# Tuning a minibinder against a greasy site on a fish cystatin domain protein

The chemical problem at this site was how to cover a mostly greasy surface while accommodating the charges around it. The target, a cystatin domain-containing protein from Percomorphaceae, offered a leucine-rich helix beside strands and loops bearing isoleucine, proline, arginine and lysine. The binder was an 85-residue helical miniprotein. All structures and binding effects here were computed, not measured.

Target sequence: MMGLKTLLLVSLLAVLSDRSVAGSHRGGRLMPGAPFNISRNDRGLQQVVLTTTYSFNNQSNDAFLFRPSAIRRAQRQIVKGIRYIVDLEISRTVCRKRDHDNILSKCDFQPEGRLHQTFQCHFEVWLIPWQQETKILVFLCGP

Starting binder: GQEEFEAKMMGLFPGMRLLELLLKDIEENPENYSGEFVELARDTRDRHLAVFNNGDPADPEYFSKYAEIYGKLLAHPDFKAWMAQ

A model of the two together, with the target as the first chain:
Amino acid sequence: MMGLKTLLLVSLLAVLSDRSVAGSHRGGRLMPGAPFNISRNDRGLQQVVLTTTYSFNNQSNDAFLFRPSAIRRAQRQIVKGIRYIVDLEISRTVCRKRDHDNILSKCDFQPEGRLHQTFQCHFEVWLIPWQQETKILVFLCGP
Amino acid sequence: GQEEFEAKMMGLFPGMRLLELLLKDIEENPENYSGEFVELARDTRDRHLAVFNNGDPADPEYFSKYAEIYGKLLAHPDFKAWMAQ
Repeated sequence: MMGLKTLLLVSLLAVLSDRSVAGSHRGGRLMPGAPFNISRNDRGLQQVVLTTTYSFNNQSNDAFLFRPSAIRRAQRQIVKGIRYIVDLEISRTVCRKRDHDNILSKCDFQPEGRLHQTFQCHFEVWLIPWQQETKILVFLCGP
Repeated sequence: GQEEFEAKMMGLFPGMRLLELLLKDIEENPENYSGEFVELARDTRDRHLAVFNNGDPADPEYFSKYAEIYGKLLAHPDFKAWMAQ
């Protein structure tokens, strides 16, 4: 198994030796760093959504935990790190916030009725991978 | 296109991580490194950040600038010794 230093070096060398972008152009002007749409199943996106959901629940005074019920739109942007721009729905679950044994992914949503609630949320999250940092830049939710 | 650009940009993050690990070891064990190598390591980090933060990714030479930036560091005996630890 490769050690961490070796894995990092090999990854860097692959980029330093690749000249394909410099010698080849796509149709239209290349606009590096612009946001672009990504799959709702993207691994990085799923981690960001979990982080923002945790932050939402930490700030909430609700008796129940919320978790993502839909990702309506997701974009990624490479600007001094990795920026995720996400529109998602967060819905109340049957799991109580006070219960310390909750596994959020296993919490069923509240059934239709008085306790059912969905918020429409917009998140912008900035990852700095070389410092292993995640920062929530924008966090806006409403009914 | 954008996917290829993103992959190349994301490949630069391992370079910064590697530099952070090296610079941490220099801080913790300064007697293991010449002053010349320490200056080279810090210069490499500063130049990477300058191009990453201020460079124009539409420049056809954008990625080759990183090859130039890292060239002396990767060839240096102290870097190779550090990698072998």

Swaps always refer to the binder, and each round was compared with the baseline, the best design up to that point.

## Round 1: M10W/R17Q

The M10W/R17Q variant probably bound the target about equally well. In helix 1, M10 had only grazed target I78 and I82, whereas tryptophan packed against target R76 and I82. Glutamine at 17 rested on target L8 as arginine had, suggesting that this contact needed no charge. The baseline stayed.

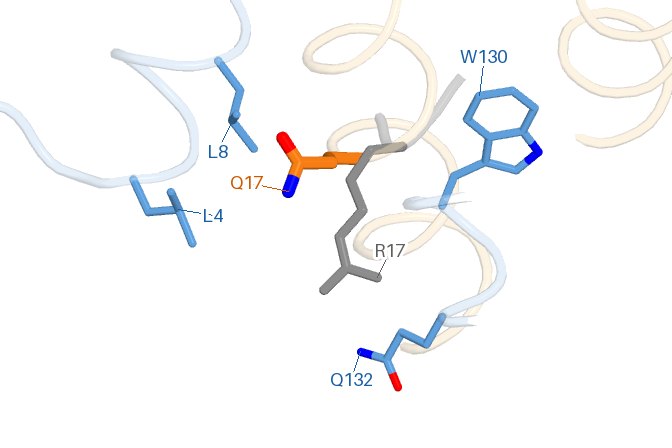
R17Q near target L4, L8, W130 and Q132, with the old side chain gray, the new one orange and target residues blue. Dashes in these pictures mark polar contacts in a single prediction; a bond that most other predictions lack is treated as absent in the text.

## Round 2: R17Q/F79W

With R17Q/F79W, predicted binding was essentially unaffected. Glutamine again lay against target L8. In helix 4, F79 had packed on target L9, which the larger tryptophan hardly reached. Contacts appeared elsewhere, including a hydrogen bond from binder Q2 to the backbone of target A34, but brought no net benefit. Neither swap was kept.

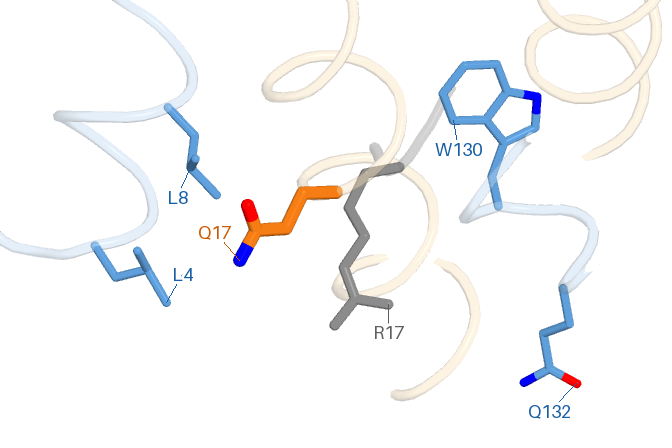
R17Q with target L4, L8, W130 and Q132.

## Round 3: R17K/Q85E

R17K/Q85E left an equally good binder, by prediction. Lysine preserved the contact with target L8, so the methylene stretch shared by arginine, glutamine and lysine probably sufficed. At the C-terminus, glutamate only brushed target K5, as glutamine had. The baseline was unchanged.

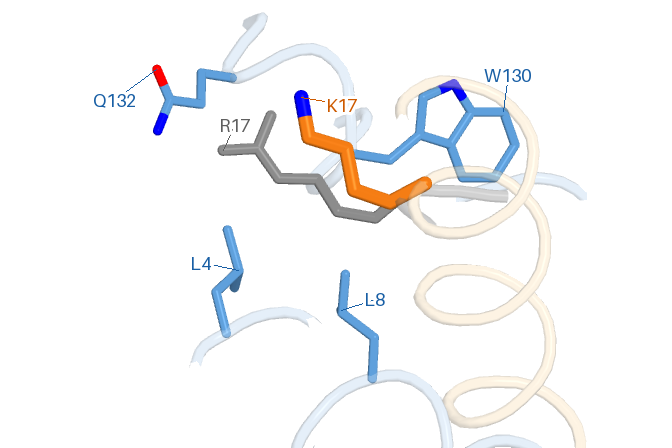
R17K with target L4, L8, W130 and Q132.

## Round 4: L18Q/F63Y

If L18Q/F63Y were made, binding would probably be compromised. L18 in helix 1 had packed against target K5, L8 and L9, while F63 in helix 3 had skimmed target V15 and V21. The variant could not be placed reliably, so its contacts were unknown. Both swaps brought polar groups toward greasy surface, a plausible cost, and both were dropped.

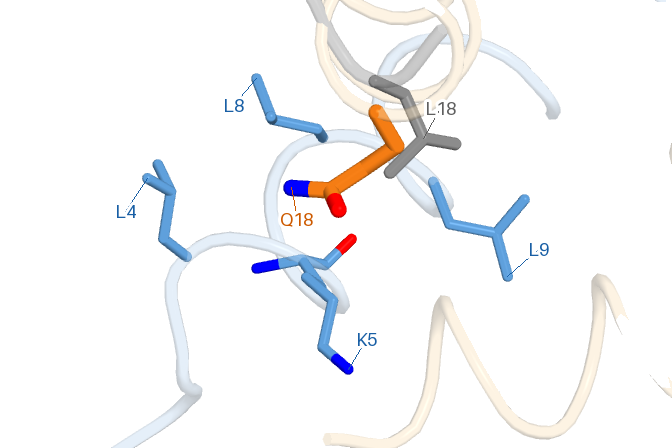
L18Q with target L4, K5, L8 and L9, the variant laid onto the earlier design's pose.

## Round 5: L18A/F79L

Under L18A/F79L, predicted binding was worse. Both swaps shrank side chains that had touched target L9, and again no trustworthy binding arrangement emerged. Trimming both at once may have removed too much support from the target helix, but neither could be blamed alone. The baseline held.

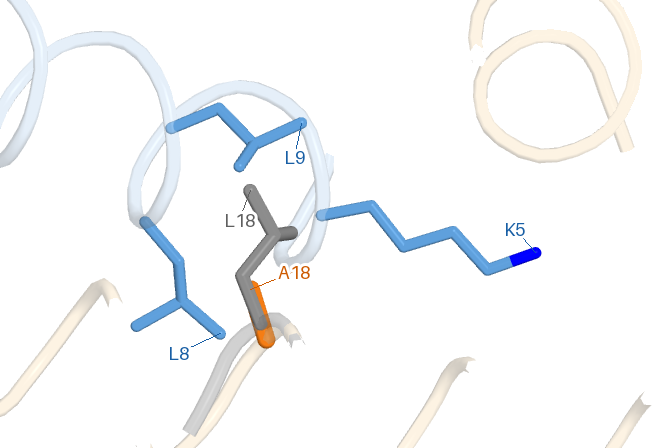
L18A with target K5, L8 and L9.

## Round 6: R42E/A58S

Per the model, R42E/A58S probably left recognition of the target intact. Position 42 in helix 2 had no lasting target contact with either charge. In the loop after that helix, A58 had been just within reach of target P32, and serine settled against it. That closer fit did not improve the design, and the pair was set aside.

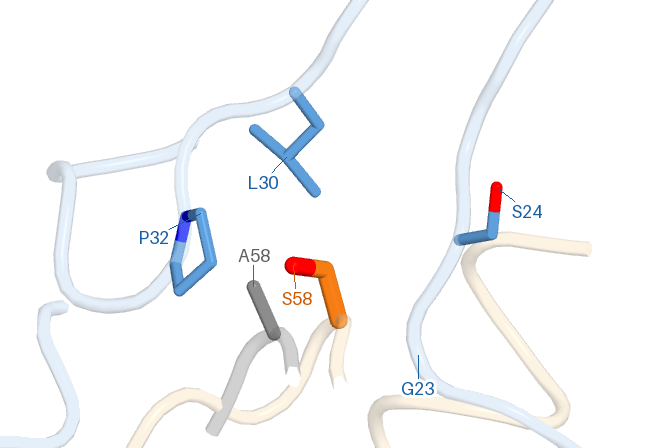
A58S with target G23, S24, L30 and P32.

## Round 7: F5Y/P14A

The F5Y/P14A variant was predicted to bind far better. F5 in helix 1 had packed on target P32. Tyrosine kept that contact, reached target L30 and I78, and hydrogen-bonded to the I78 backbone, a natural job for its added hydroxyl. Alanine at 14 retained proline's contact with target L8 but lost the one with S11. It also restored a backbone NH, which may have steadied helix 1.

Elsewhere, binder F13 gained packing on target I78, and binder N53 a backbone hydrogen bond with target K80. The credit could not be divided between the swaps, and both entered the baseline.

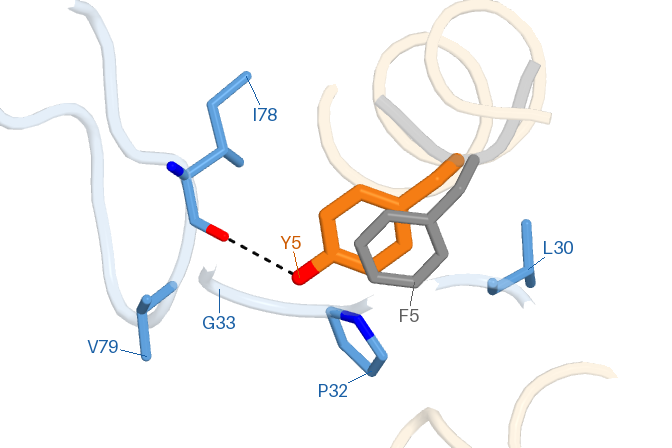
F5Y with target L30, P32, G33, I78 and V79.

## Round 8: L18A/D59A

With L18A/D59A, predicted binding improved. Alanine at 18 kept target L8 but gave up K5 and L9, while binder K8 picked up packing on target D18. Loop position 59 made no consistent target contact before or after, so the contacts did not readily explain the gain.

L18A had fared worse in round 5, but here F79 was intact and the baseline contained F5Y/P14A, so context probably mattered. Both swaps were carried forward.

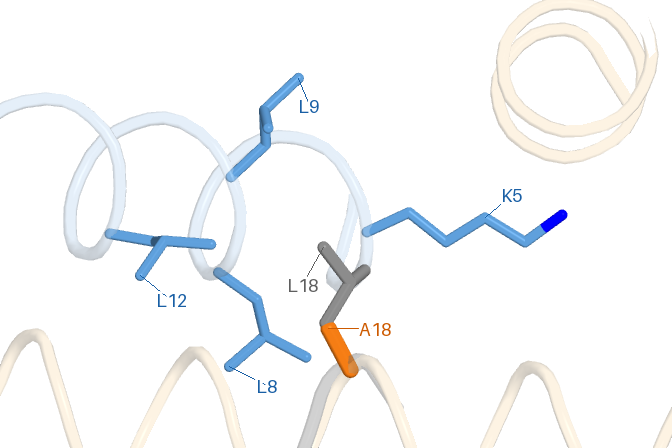
L18A with target K5, L8, L9 and L12.

## Round 9: F52M

F52M left a stronger binder, as modelled. Methionine in helix 2 packed against target K80 and W130, just as phenylalanine had. Around it, binder Y5 gained a hydrogen bond to the target G33 backbone, binder K8 reached target V15, and binder M9 reached target V79. Binder Y5 and F13 lost packing on target I78 and I82, respectively.

The flexible side chain may have let the binder seat itself better than the rigid ring allowed. F52M joined the baseline.

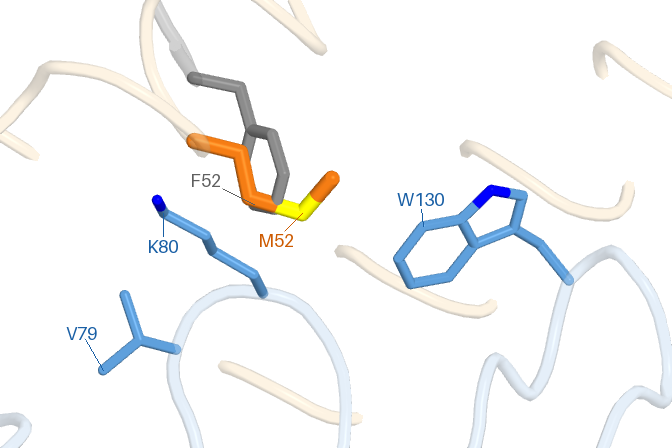
F52M with target V79, K80 and W130.

## Round 10: W82F/M83P

If W82F/M83P were made, binding would probably suffer. In helix 4, W82 had packed on target K5 and made a backbone hydrogen bond with it, and M83 had covered target K5 and L9. Neither replacement held a stable contact, perhaps because proline disturbed the helix end.

The binder shifted, losing the salt bridge from its K8 to target D18 and the packing of its A14 and R17 on target L8. The pair was discarded.

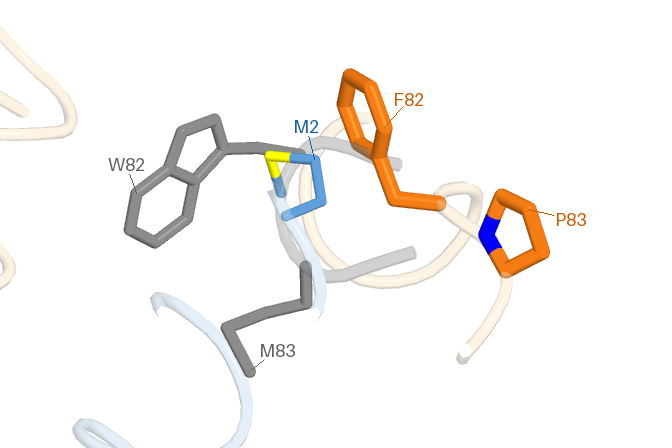
W82F/M83P with target M2, the old binder laid onto the new pose.

## Round 11: A58D

Under A58D, binding was expected to be worse. Aspartate still touched target P32, as the baseline's alanine did, but binder Y5 lost its hydrogen bond to target G33 and binder P57 lost target V79. Since serine had been tolerated earlier, the likely trouble was a charged, somewhat larger group beside the proline ring. Alanine stayed.

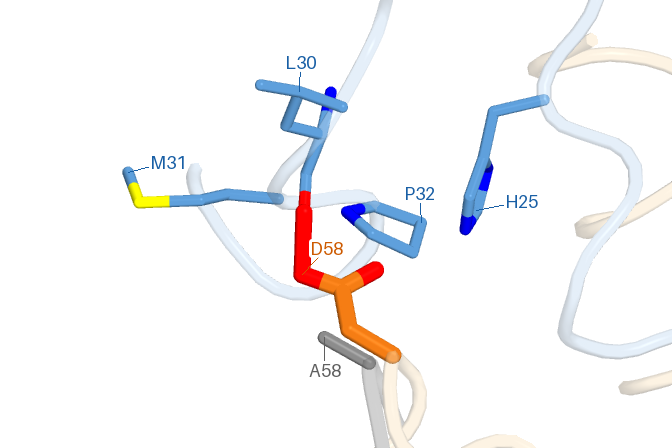
A58D with target H25, L30, M31 and P32.

## Round 12: E6Y/A58R

Per the model, E6Y/A58R severely impaired recognition of the target. E6 in helix 1 had formed a salt bridge with target R76 and packed on I78, and tyrosine kept only the packing. Arginine at 58 extended from target P32 to M31.

Binder Y5 regained target I78, but the same contacts vanished as with A58D, along with binder M52's packing on target K80. A broken ion pair and another charge at 58 may both have contributed. Neither swap was kept.

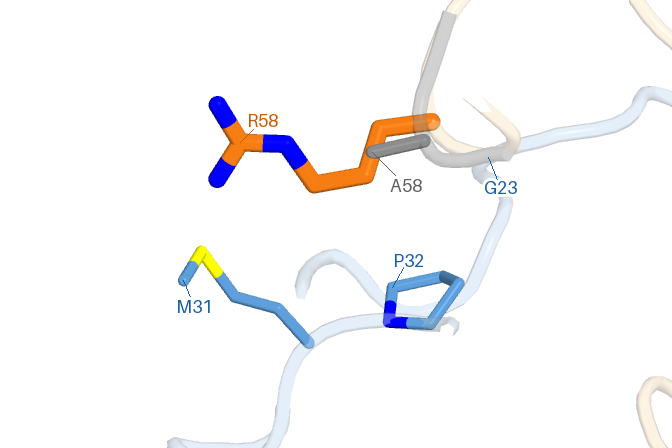
A58R with target G23, M31 and P32.

## Round 13: L12E/F79P

The L12E/F79P variant was predicted to bind far worse. Binder L12 in helix 1 had packed on target V15, and F79 on target L9, but the variant had no dependable placement. A carboxylate facing valine and a proline within helix 4 were each plausible causes. The baseline stood.

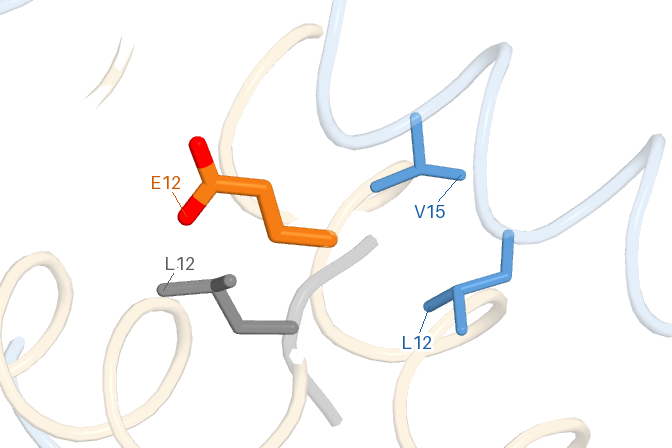
L12E with target L12 and V15.

## Round 14: L12Y/M83H

With L12Y/M83H, predicted binding suffered. Tyrosine spread beyond target V15 to target L12 and L16 and hydrogen-bonded to the V15 backbone. Histidine kept methionine's packing on target K5 and L9 and added a hydrogen bond to T6. However, the salt bridge between binder K8 and target D18 disappeared, which may have outweighed those additions. Both swaps were dropped.

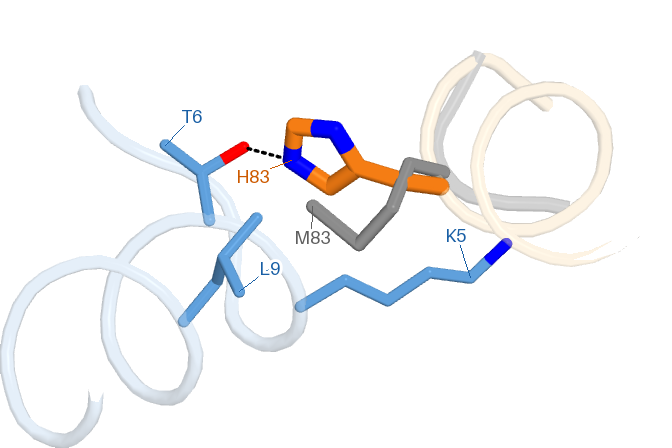
M83H with target K5, T6 and L9.

## Round 15: Q2Y/E6I

Q2Y/E6I left a much weaker binder, by prediction. In helix 1, position 2 moved from target F36 to R76 and I82, with a hydrogen bond to target Y84. Isoleucine at 6 traded the R76 salt bridge and I78 packing for target I82 and W130.

The binder slid into a different position, and its Y5 lost target G33. As in round 12, removing E6 accompanied a large decline, suggesting that the salt bridge helped locate helix 1, though neither round isolated it. The baseline remained.

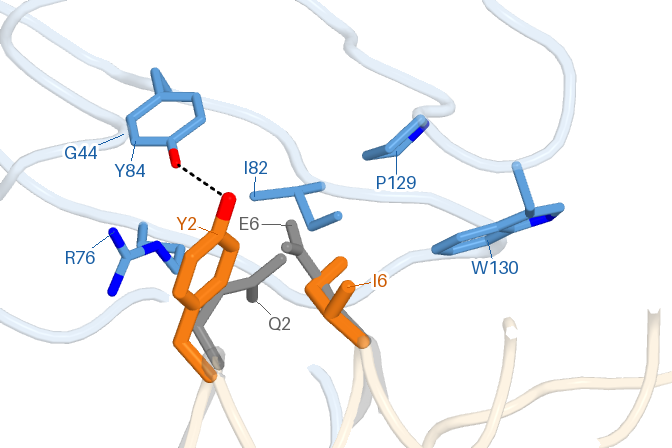
Q2Y/E6I with target G44, R76, I82, Y84, P129 and W130, the old binder laid onto the new pose.

## Round 16: L12A

If L12A were made, binding would probably be weakened. Alanine scarcely reached target V15, which leucine had covered, and binder K8 lost V15 too. This lone swap suggested that position 12 needed nonpolar bulk, while round 14 hinted that more bulk was not necessarily better. Leucine stayed.

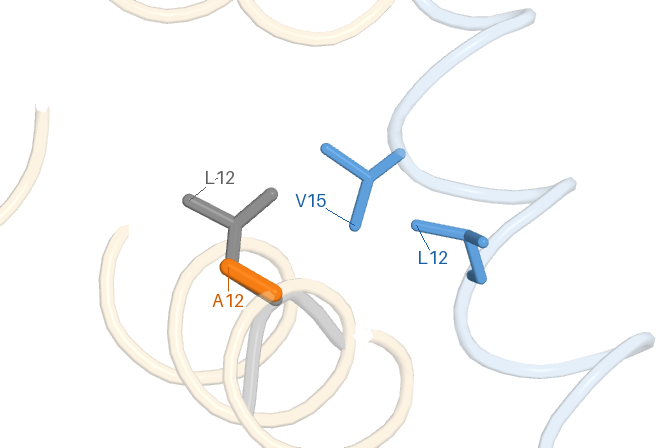
L12A with target L12 and V15.

## Round 17: N53L/M83F

Under N53L/M83F, computed binding was worse. N53 in helix 2 had only skirted target K80, whereas leucine packed against it and made a backbone hydrogen bond. Phenylalanine at 83 added target T6 to methionine's K5 and L9. These added contacts did not explain the decline, and the swaps were not kept.

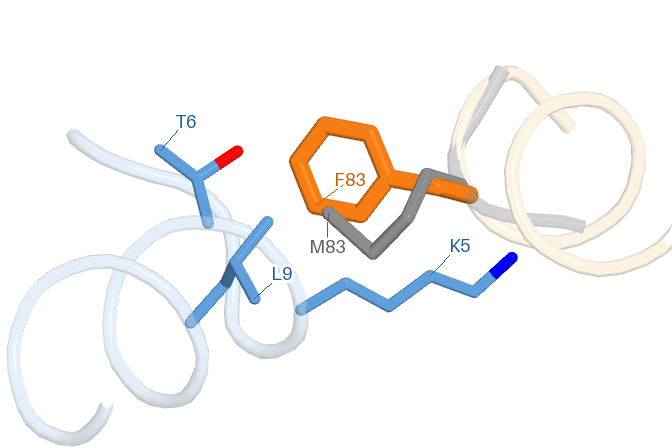
M83F with target K5, T6 and L9.

## What this target wanted from a binder

The best design came from round 9. It carried F5Y/P14A/L18A/F52M/D59A and was predicted to bind far better than the start, with a confidently modelled interface.

Final binder: GQEEYEAKMMGLFAGMRALELLLKDIEENPENYSGEFVELARDTRDRHLAVMNNGDPAAPEYFSKYAEIYGKLLAHPDFKAWMAQ

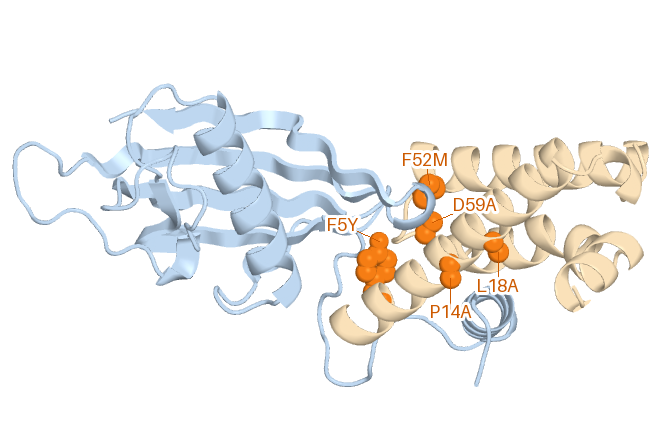
The final complex, with the target pale blue, the binder pale orange and side chains that differ from the start as orange spheres.

The predictions favored a helix 1 that combined nonpolar packing with well-placed polar groups. Binder Y5 laid its ring on target P32 and G33 and hydrogen-bonded to the G33 and I78 backbones. Binder E6 paired with target R76, and binder K8 with target D18. Binder M9 and F13, never swapped, covered the patch around target I78 and W130, and flexible M52 in helix 2 was preferred to phenylalanine beside target K80 and W130.

Along the target's greasy helix, the predictions favored leucine at binder position 12 against target V15, and alanines at 14 and 18 against target L8, though each alanine arrived with another swap. They also favored keeping binder F79, W82 and M83 over target K5 and L9. Position 17 tolerated several long side chains, while 58 suited a small, uncharged one.

The things to avoid, by these predictions, were charge at 58 and a trimmed side chain at 12. Paired swaps also argued against losing E6, placing charge at 12 or putting proline in helix 4. Extra contacts alone were a poor guide, since several variants gained them and still had weaker predicted binding.